# How a nanobody meets a mixed surface on a Dabb family protein

What does it take to hold a surface that is greasy in one place and charged in the next? The target is a Dabb family protein from Candidatus Egerieicola. At the site studied here, its strands offer nonpolar side chains such as F5, I44 and L56. Beside them runs a helix carrying two acids, E24 and D28, and at the edge lies a loop from L98 to E101. A binder has to bury the greasy part, answer the charges, and satisfy the exposed backbone in between.

The target's sequence: MVQHFLLWRFTDEIRAGDTAPYLEQIADSVATLSQIPQVLSAGIRPLLPGGEWDFLFCVTVQDITQIPVYQNHPLHQAHQKRCQDWLVKRTAFDVQVLDNE

The binder is a nanobody, numbered sequentially along the chain shown. Its CDR2 and CDR3 make most of the contact. This is the first parent sequence: QVQLVESGGGLVQAGGSLRLSCAASGRTSSIYIVGWFRQAPGKEREIVGAINWAWRMLYYADSVRGRVTISRDYAQNTVYLQMNSLKPEDTAVYYCAADRRDRLIINRPPSSYDYWGQGTQVTVSS

Folding the sequences together gives this model.
């Protein structure tokens, strides 16, 4: 199994205020991704304040070739459209799941 | 320590809907994952879906995907399993279970779970 991680940053306007309502709405939107057949699980984790990044996203898939399939799914496109105006940058990385995890 | 109580089971016609509840009590701050399982007579207990509490991460088994949703009420320490378009093959005793570990792989076998409820019967008639 493979995990696709993203770190995300909010706009400066959102960061200057209370981010909790946006994190809640993003978590609700991410919950819809688990209905995508290729998604074994998907979730977010808020980061502690003071750094460059605001939250971590993780999606788990069977193998790396399923990431583009998941990303092209209509549910992913709808999720992206709901959240895109809140976010200004990202970075991504992939990890291989170890047998004992 | 942690007690889990399922409710909401019953008899329903095929095509119908039910919402199951898993109420958690005790030291619930130590729970990271709640799993829904089912066991039909003469069959092995199988996962239906799961939620990771900390990540709000969701998993659904292929046999129910698109027909079920799992949600949480933080104020009530309750996890719900909404089941729609029910089929006779969904007839089983449904259990909730809790895992104390914060895992990113949440489609885990029954042996991974520390706490179990007593179960609630769901019967789907044709």
């Amino acid at each position: 199994m493979v995990q696709h991680f993203l770190l995300w940053r909010f706009t400066d306007e959102i960061r200057a205020g209370d981010t909790a309502p946006y994190l809640e709405q993003i978590a609700d939107s991410v919950a819809t991704l688990s209905q995508i057949p290729q998604v074994l699980s998907a979730g977010i984790r808020p980061l502690l304040p003071g750094g460059e990044w605001d939250f971590l996203f993780c999606v788990t898939v069977q193998d790396i070739t399923q990431i583009p399939v998941y990303q092209n799914h209509p549910l992913h496109q709808a999720h992206q459209k709901r959240c895109q105006d809140w976010l200004v940058k990202r970075t991504a990385f992939d990890v291989q799941v170890l047998d004992n995890e | 320590q942690v007690q889990l109580v399922e409710s909401g089971g019953g008899l329903v016609q095929a095509g119908g809907s039910l919402r199951l509840s898993c109420a958690a009590s005790g030291r619930t701050s130590s729970i990271y994952i709640v799993g829904w399982f089912r066991q039909a007579p003469g069959k092995e207990r199988e996962i239906v879906g799961a939620i990771n509490w900390a990540w709000r991460m969701l998993y659904y088994a292929d046999s129910v995907r698109g027909r079920v949703t799992i949600s949480r009420d933080y104020a009530q320490n309750t996890v719900y399993l909404q089941m729609n378009s029910l089929k006779p093959e969904d007839t089983a005793v449904y259990y909730c279970a809790a895992d104390r570990r914060d895992r990113l792989i949440i489609n885990r076998p029954p042996s991974s779970y520390d706490y179990w409820g007593q179960g609630t019967q769901v019967t789907v008639s044709s």

All structures and outcomes below are computed by a structure prediction model; none has been checked by experiment.

## The first loops against the strands

Start in CDR1, at Y32. Is the Y32K variant a stronger binder? No, it is predicted to bind about as well, so the parent sequence stays. Neither the tyrosine nor the lysine has a steady contact with the target, which probably explains why trading an aromatic ring for a positive charge matters so little. The one new contact is elsewhere, where the binder's A54 packs against the target's R45.

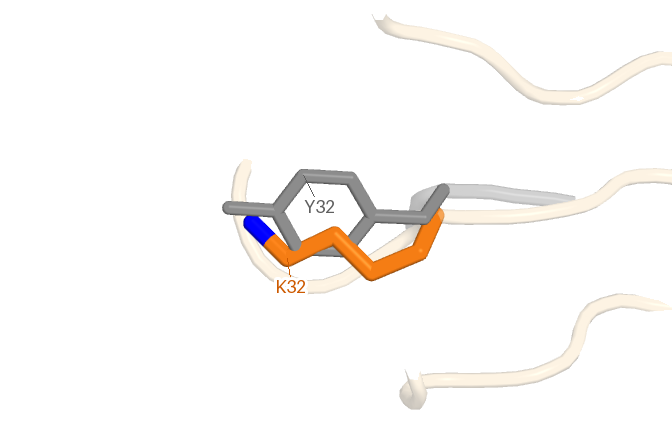
Close-up of Y32K, with the old side chain gray and the new one orange; target residues would be blue, but none is close enough to be drawn. Only one of the repeated predictions is pictured each time, with dashes for its possible hydrogen bonds; the text counts only contacts that most of the models share.

Now move to CDR3. Does L104F make this a better binder? No, a much worse one, by prediction, and the parent sequence is kept. In the parent, L104 packs on the target's Q3 and F5, and its backbone hydrogen-bonds to S41. With phenylalanine the model finds no reliable placement, so the new contacts can't be read. The larger, aromatic side chain may simply not fit where leucine did.

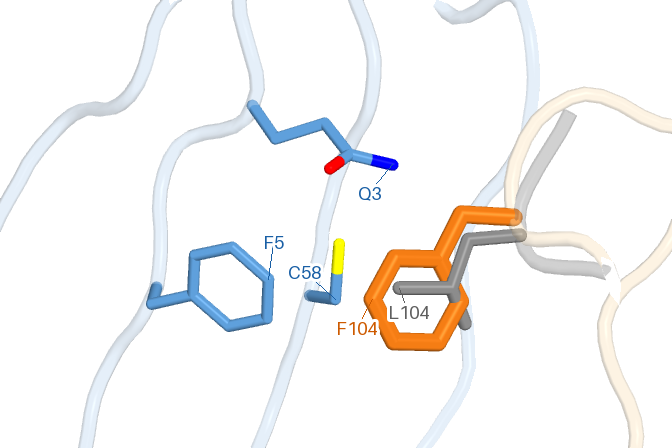
Close-up of L104F, with the target's Q3, F5 and C58.

Take three mutations at once, two in CDR2 and one in CDR3. Would W55K/L58M/L104I damage the interface? Yes, binding likely suffers badly, and the parent sequence stays. W55 had covered G43, I44, R45, L56 and C58 on the target, while L58 packed on A31 and L104 on Q3 and F5. None of these contacts can be traced with confidence in the variant. Lysine's charge seems a poor match for W55's largely nonpolar surroundings, but the three mutations can't be separated.

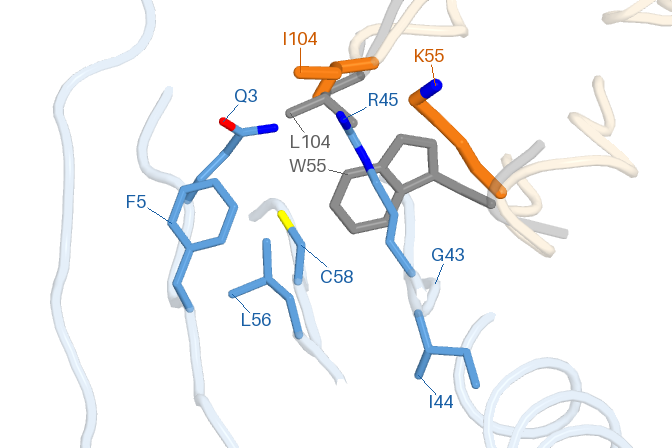
Close-up of W55K and L104I, with the target's Q3, F5, G43, I44, R45, L56 and C58.

Next door to L104 is I105. Is the I105G variant a stronger binder? No, it is predicted to be far weaker, and it is not carried forward. I105 packs on the target's M1, T60 and V97. Glycine has no side chain to offer them, and the predicted complex loses its definition. A lost nonpolar contact is the likely reason.

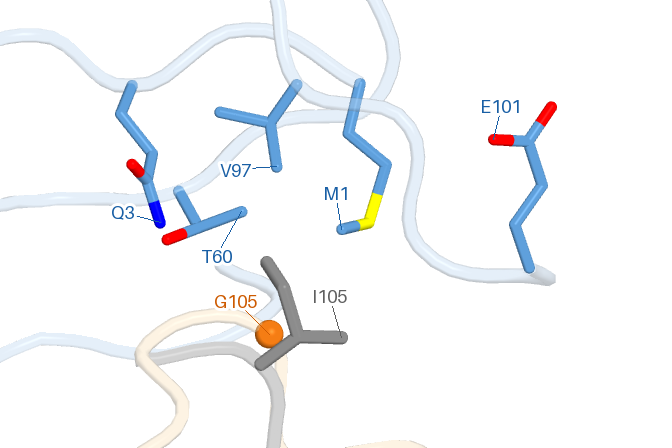
Close-up of I105G, with the target's M1, Q3, T60, V97 and E101.

## From the L40 strand to the M1 edge

Near the end of CDR2, Y59 packs on the target's L40. Does Y59H make this a better binder? Yes, it is predicted to, and H59 joins the parent sequence. Histidine still packs on L40, and its side chain also hydrogen-bonds to L40's backbone. That extra polar contact may outweigh some losses: W55 no longer packs on G43, and L104 gives up Q3 and its backbone bond to S41.

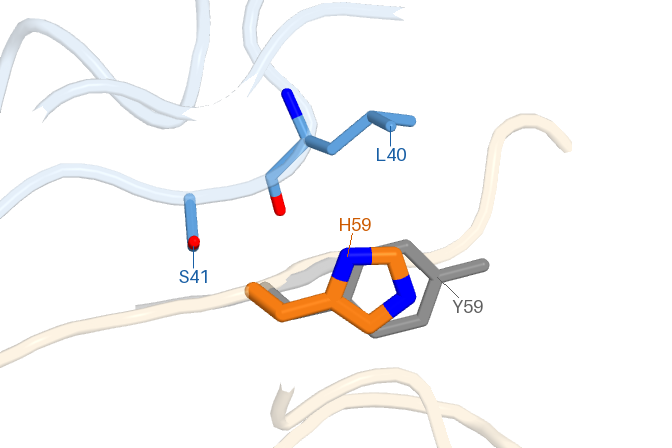
Close-up of Y59H, with the target's L40 and S41.

Would you expect L58I/I105V/S112G, one mutation in CDR2 and two in CDR3, to damage the interface? No, binding likely holds at about the same level, and the parent sequence is unchanged. I58 keeps L58's packing on A31 and its backbone bond to S34, then adds packing on S34 and a backbone pairing with A42. V105 still packs on M1 and V97, and position 112 touches nothing in either form. L104's backbone also gains a bond to Q3. The contacting swaps exchange one nonpolar side chain for another, which may be why so little changes.

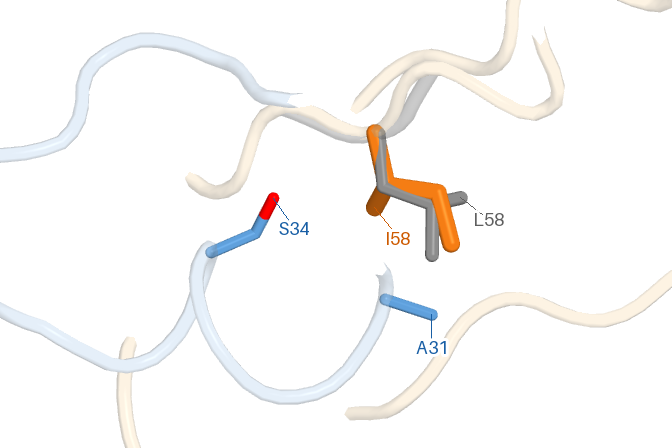
Close-up of L58I, with the target's A31 and S34.

Is the W53L/L58I variant, with both mutations in CDR2, a stronger binder? Yes, it is predicted to be stronger, and both mutations enter the parent sequence. I58 again keeps A31 and the backbone bond to S34 while adding packing on S34. Position 53 has no steady contact before or after, so the contacts don't fully account for the gain, and the pair can't be split to assign credit.

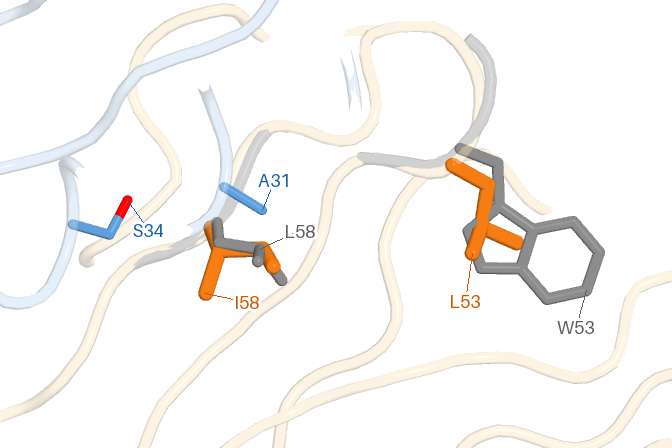
Close-up of L58I and W53L, with the target's A31 and S34.

Does I105V, on its own this time, make this a better binder? No, it's predicted to be no different, so I105 remains. Valine is slightly smaller than isoleucine. It keeps M1 but loses V97, while L104's backbone gains a bond to Q3. Both side chains are nonpolar, which likely keeps the effect small.

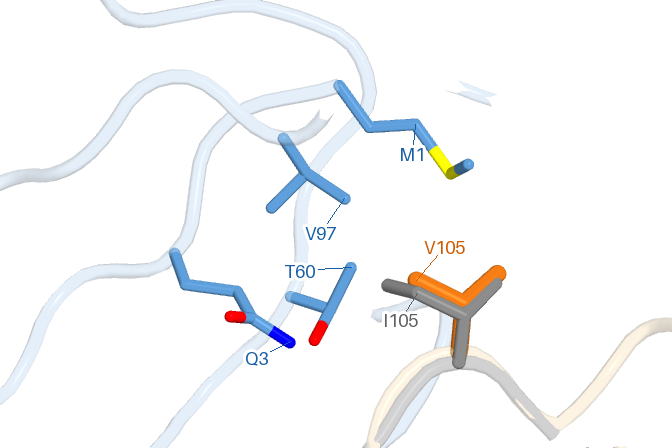
Close-up of I105V, with the target's M1, Q3, T60 and V97.

## The acidic helix and the strands beside it

In CDR2, R56 faces the target's helix. Would R56I/L104T damage the interface? Yes, binding likely suffers, and the parent sequence stays. R56 forms a salt bridge with E24 and D28; isoleucine keeps only the packing on A27. At 104, threonine swaps packing on F5 for hydrogen bonds to Q3, from both backbone and side chain. An uncharged residue can't answer two acids, which may be part of the cost, though the second mutation shares the blame.

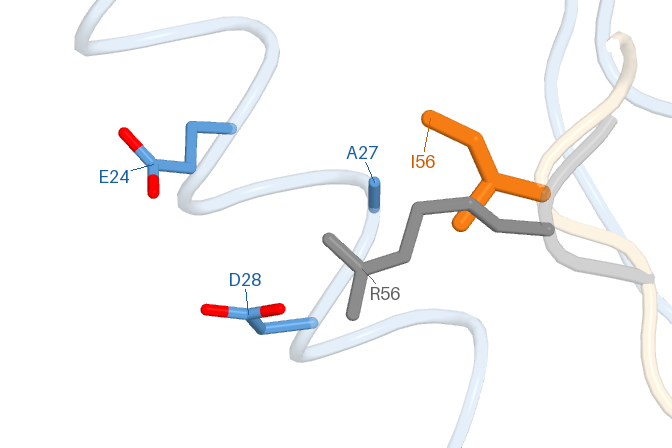
Close-up of R56I, with the target's E24, A27 and D28.

Is the A54G/I58L variant, again within CDR2, a stronger binder? No, it is predicted to bind about as well, and the parent sequence is kept. Glycine, like the alanine before it, only grazes I44 and R45. L58 holds A31 and the backbone bond to S34, drops the packing on S34, and gains a backbone pairing with A42. Leucine and isoleucine are alike in size and polarity, which fits the even result.

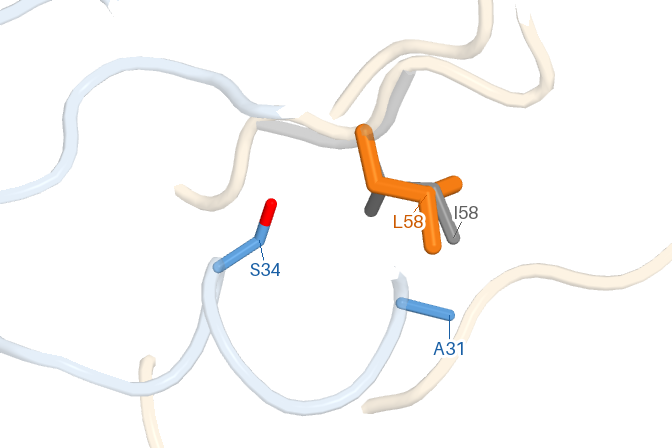
Close-up of I58L, with the target's A31 and S34.

Does N52R/I105V/S112G, spanning CDR2 and CDR3, make this a better binder? Yes, it is predicted to, and all three mutations are carried forward. Positions 52 and 112 touch nothing steadily before or after. V105 keeps M1, trades V97 for D99, and pairs backbone to backbone with E101. Elsewhere, A54's backbone bonds to R45, W55 reaches F5, and L104's backbone bonds to Q3, while D102 loses its salt bridge with R45. I105V alone made no difference, so the gain probably needs at least one of the other mutations; the contacts don't show which.

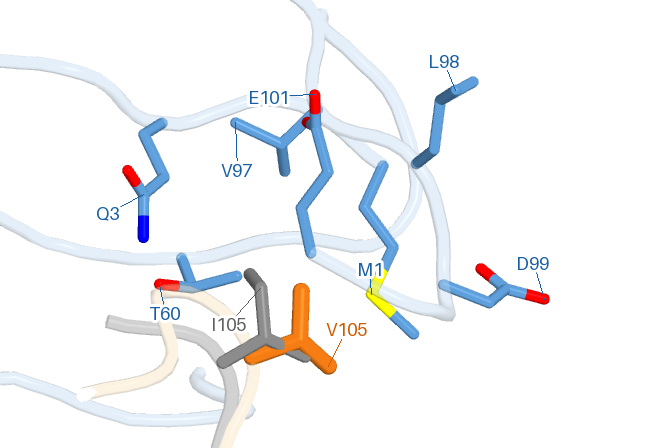
Close-up of I105V, with the target's M1, Q3, T60, V97, L98, D99 and E101.

Would R56H/M57T, two neighbours in CDR2, damage the interface? Yes, binding likely suffers badly, and the parent sequence stays. R56 bridges E24 and D28, while M57 packs on S41, A42, G43 and C58. The model can't place the variant dependably, so what replaces those contacts is unknown. Threonine is smaller and more polar than methionine, and histidine is a weaker stand-in for arginine's charge; either could contribute.

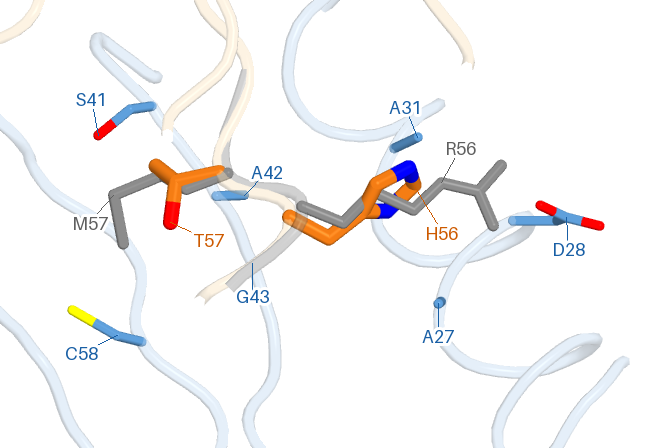
Close-up of R56H and M57T, with the target's A27, D28, A31, S41, A42, G43 and C58.

## The loop from D99 to E101

Two CDR3 arginines sit by this loop. Is the R103Y/R108Y variant a stronger binder? No, it is predicted to be far weaker, and neither mutation is kept. Y103 still packs on E101, as R103 did. R108's side chain had hydrogen-bonded to D99's backbone and packed on N100, but Y108 has no steady contact. That loss points toward position 108, without proving it.

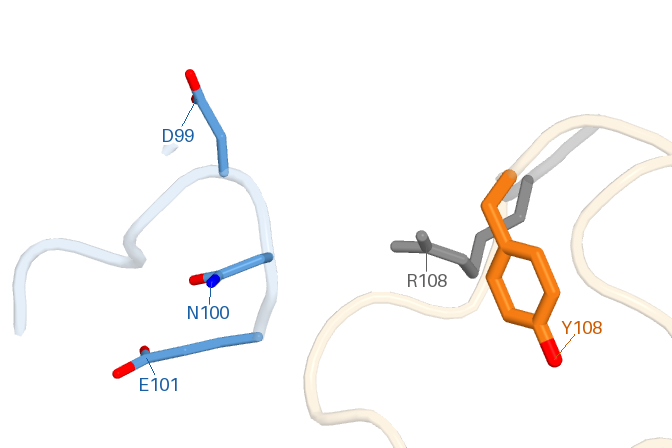
Close-up of R108Y, with the target's D99, N100 and E101.

Does A54I/I58S/L104A, two mutations in CDR2 and one in CDR3, make this a better binder? No, a much worse one, by prediction, so the parent sequence remains. I54 packs on R45 but loses the backbone bond there. S58 keeps its backbone bonds to S34 and A42 but not the packing on S34. A104 retains L104's listed contacts, and R65 gains a side-chain bond to S34's backbone. The smaller side chains at 58 and 104 may bury less nonpolar surface, yet the contacts only partly explain so large a drop.

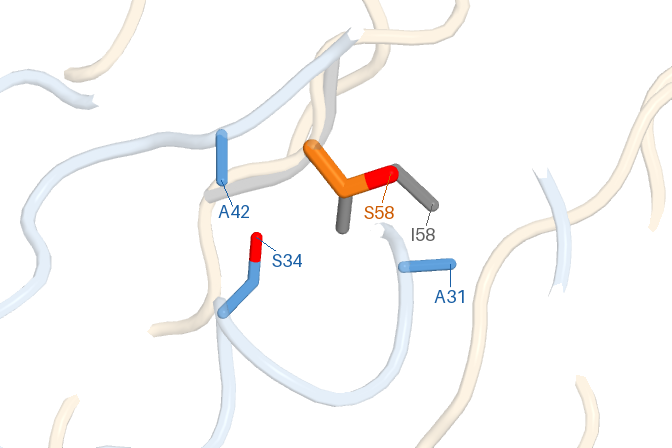
Close-up of I58S, with the target's A31, S34 and A42.

Return to R108, now changed alone. Would R108D damage the interface? Yes, binding likely suffers badly, and arginine stays. Aspartate loses both the bond to D99's backbone and the packing on N100. It also puts a negative charge near the acids D99 and E101, where repulsion is a likely added cost.

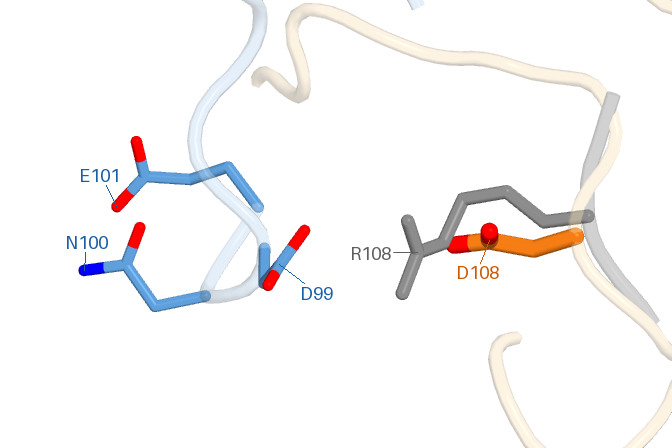
Close-up of R108D, with the target's D99, N100 and E101.

Could a longer acid do better? Is the R108E variant a stronger binder? No, it too is predicted to be far weaker, and the parent sequence is unchanged. Glutamate also ends with no steady target contact. The extra length doesn't rescue it, as one would expect if the charge is the problem.

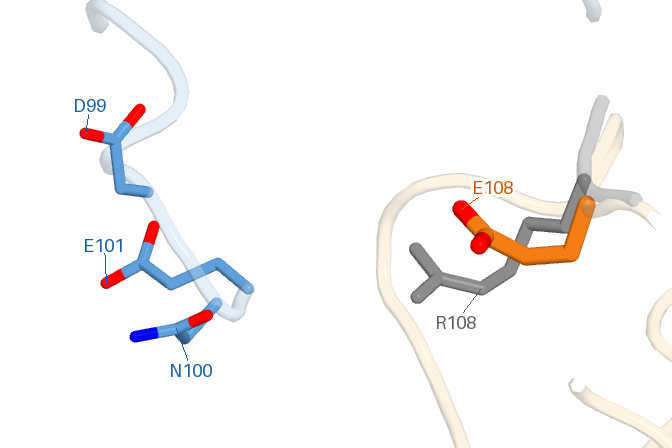
Close-up of R108E, with the target's D99, N100 and E101.

## CDR2 and CDR3 side by side

Does R56T/I58Y, both in CDR2, make this a better binder? No, a much worse one, by prediction, and neither mutation is kept. T56 loses the salt bridge with E24 and D28 and only skims A42, G43 and I44. Y58 packs on A31 rather than S34 and keeps both backbone bonds, to S34 and A42. The missing charge pairing is a plausible cause, but the bulkier Y58 can't be ruled out.

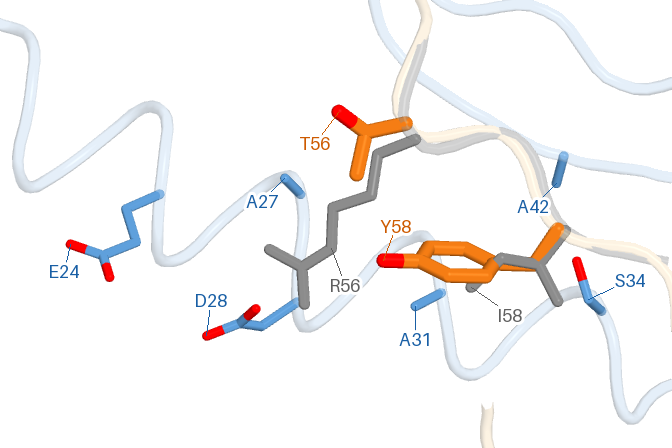
Close-up of I58Y and R56T, with the target's E24, A27, D28, A31, S34 and A42.

Would I58V/I106P, one mutation in each loop, damage the interface? Yes, binding likely suffers badly, and the parent sequence stays. V58 keeps its backbone bonds but not the packing on S34, and P106 loses I106's packing on S41. Nearby, L104's backbone bond moves from Q3 to S41 and its packing from E101 to V97, V105 loses its pairing with E101, and R65 gains a bond to S34's backbone. Proline's rigid ring may disturb CDR3, though the pair was not tested apart.

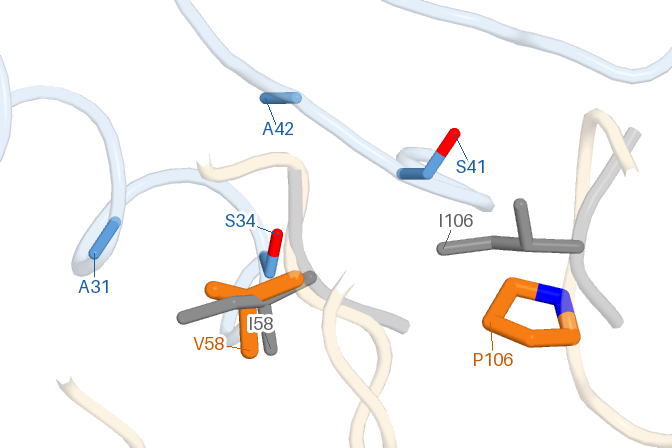
Close-up of I58V and I106P, with the target's A31, S34, S41 and A42.

Is the R56L/L104P variant a stronger binder? No, it is predicted to be weaker, and the parent sequence is kept. L56 only brushes A27, A42, G43 and I44, with no salt bridge. P104 keeps its backbone bond to Q3 and packing on E101 but loses the backbone pairing with E101. Leucine's lack of charge probably hurts beside E24 and D28, though P104 may add to the cost.

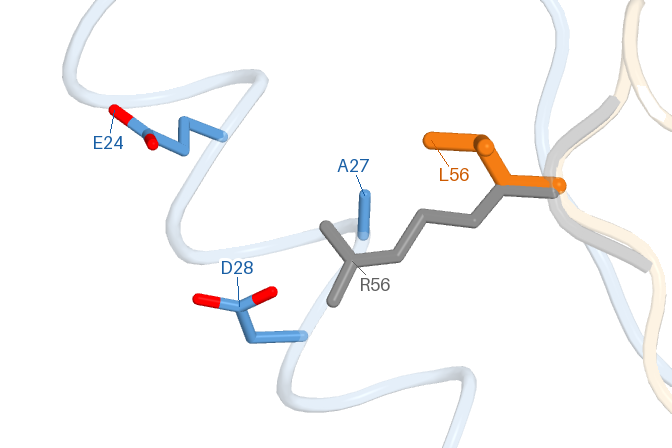
Close-up of R56L, with the target's E24, A27 and D28.

## The best design

The best design overall is therefore the parent sequence set by N52R/I105V/S112G, which also carries Y59H and W53L/L58I. It is predicted to bind far better than the starting nanobody. Its sequence: QVQLVESGGGLVQAGGSLRLSCAASGRTSSIYIVGWFRQAPGKEREIVGAIRLAWRMIHYADSVRGRVTISRDYAQNTVYLQMNSLKPEDTAVYYCAADRRDRLVINRPPSGYDYWGQGTQVTVSS

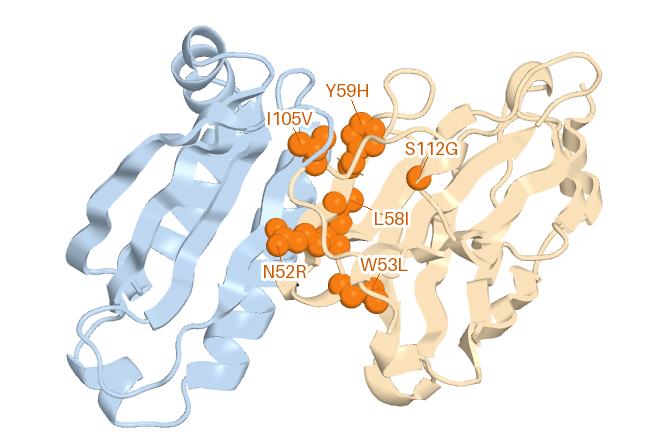
The whole final complex, with the target pale blue, the binder pale orange, and side chains that differ from the start shown as orange spheres.

## What this target wants from a binder

The predictions favor a positive charge at 56, facing E24 and D28. Isoleucine, histidine, threonine and leucine all came with weaker predicted binding, though always alongside a second mutation. They also favor arginine at 108, by the D99 to E101 loop. There the evidence is cleaner, since either acid alone was very costly.

Over the strands, they favor nonpolar side chains. Leucine suits 104: phenylalanine alone was much worse, and every other replacement sat in a losing combination. At 105, valine serves about as well as isoleucine, but glycine does not. Leucine and isoleucine both look acceptable at 58. W55, M57 and I106 seem worth keeping, though each was changed only in company.

At 59, histidine is favored for its polar contact with L40's backbone. Positions 52, 53 and 112 don't touch the target, and their gains came in combinations, so their roles remain open. Above all, avoid acids near D99 and E101, lost charge beside E24 and D28, and missing side chains against M1 and V97.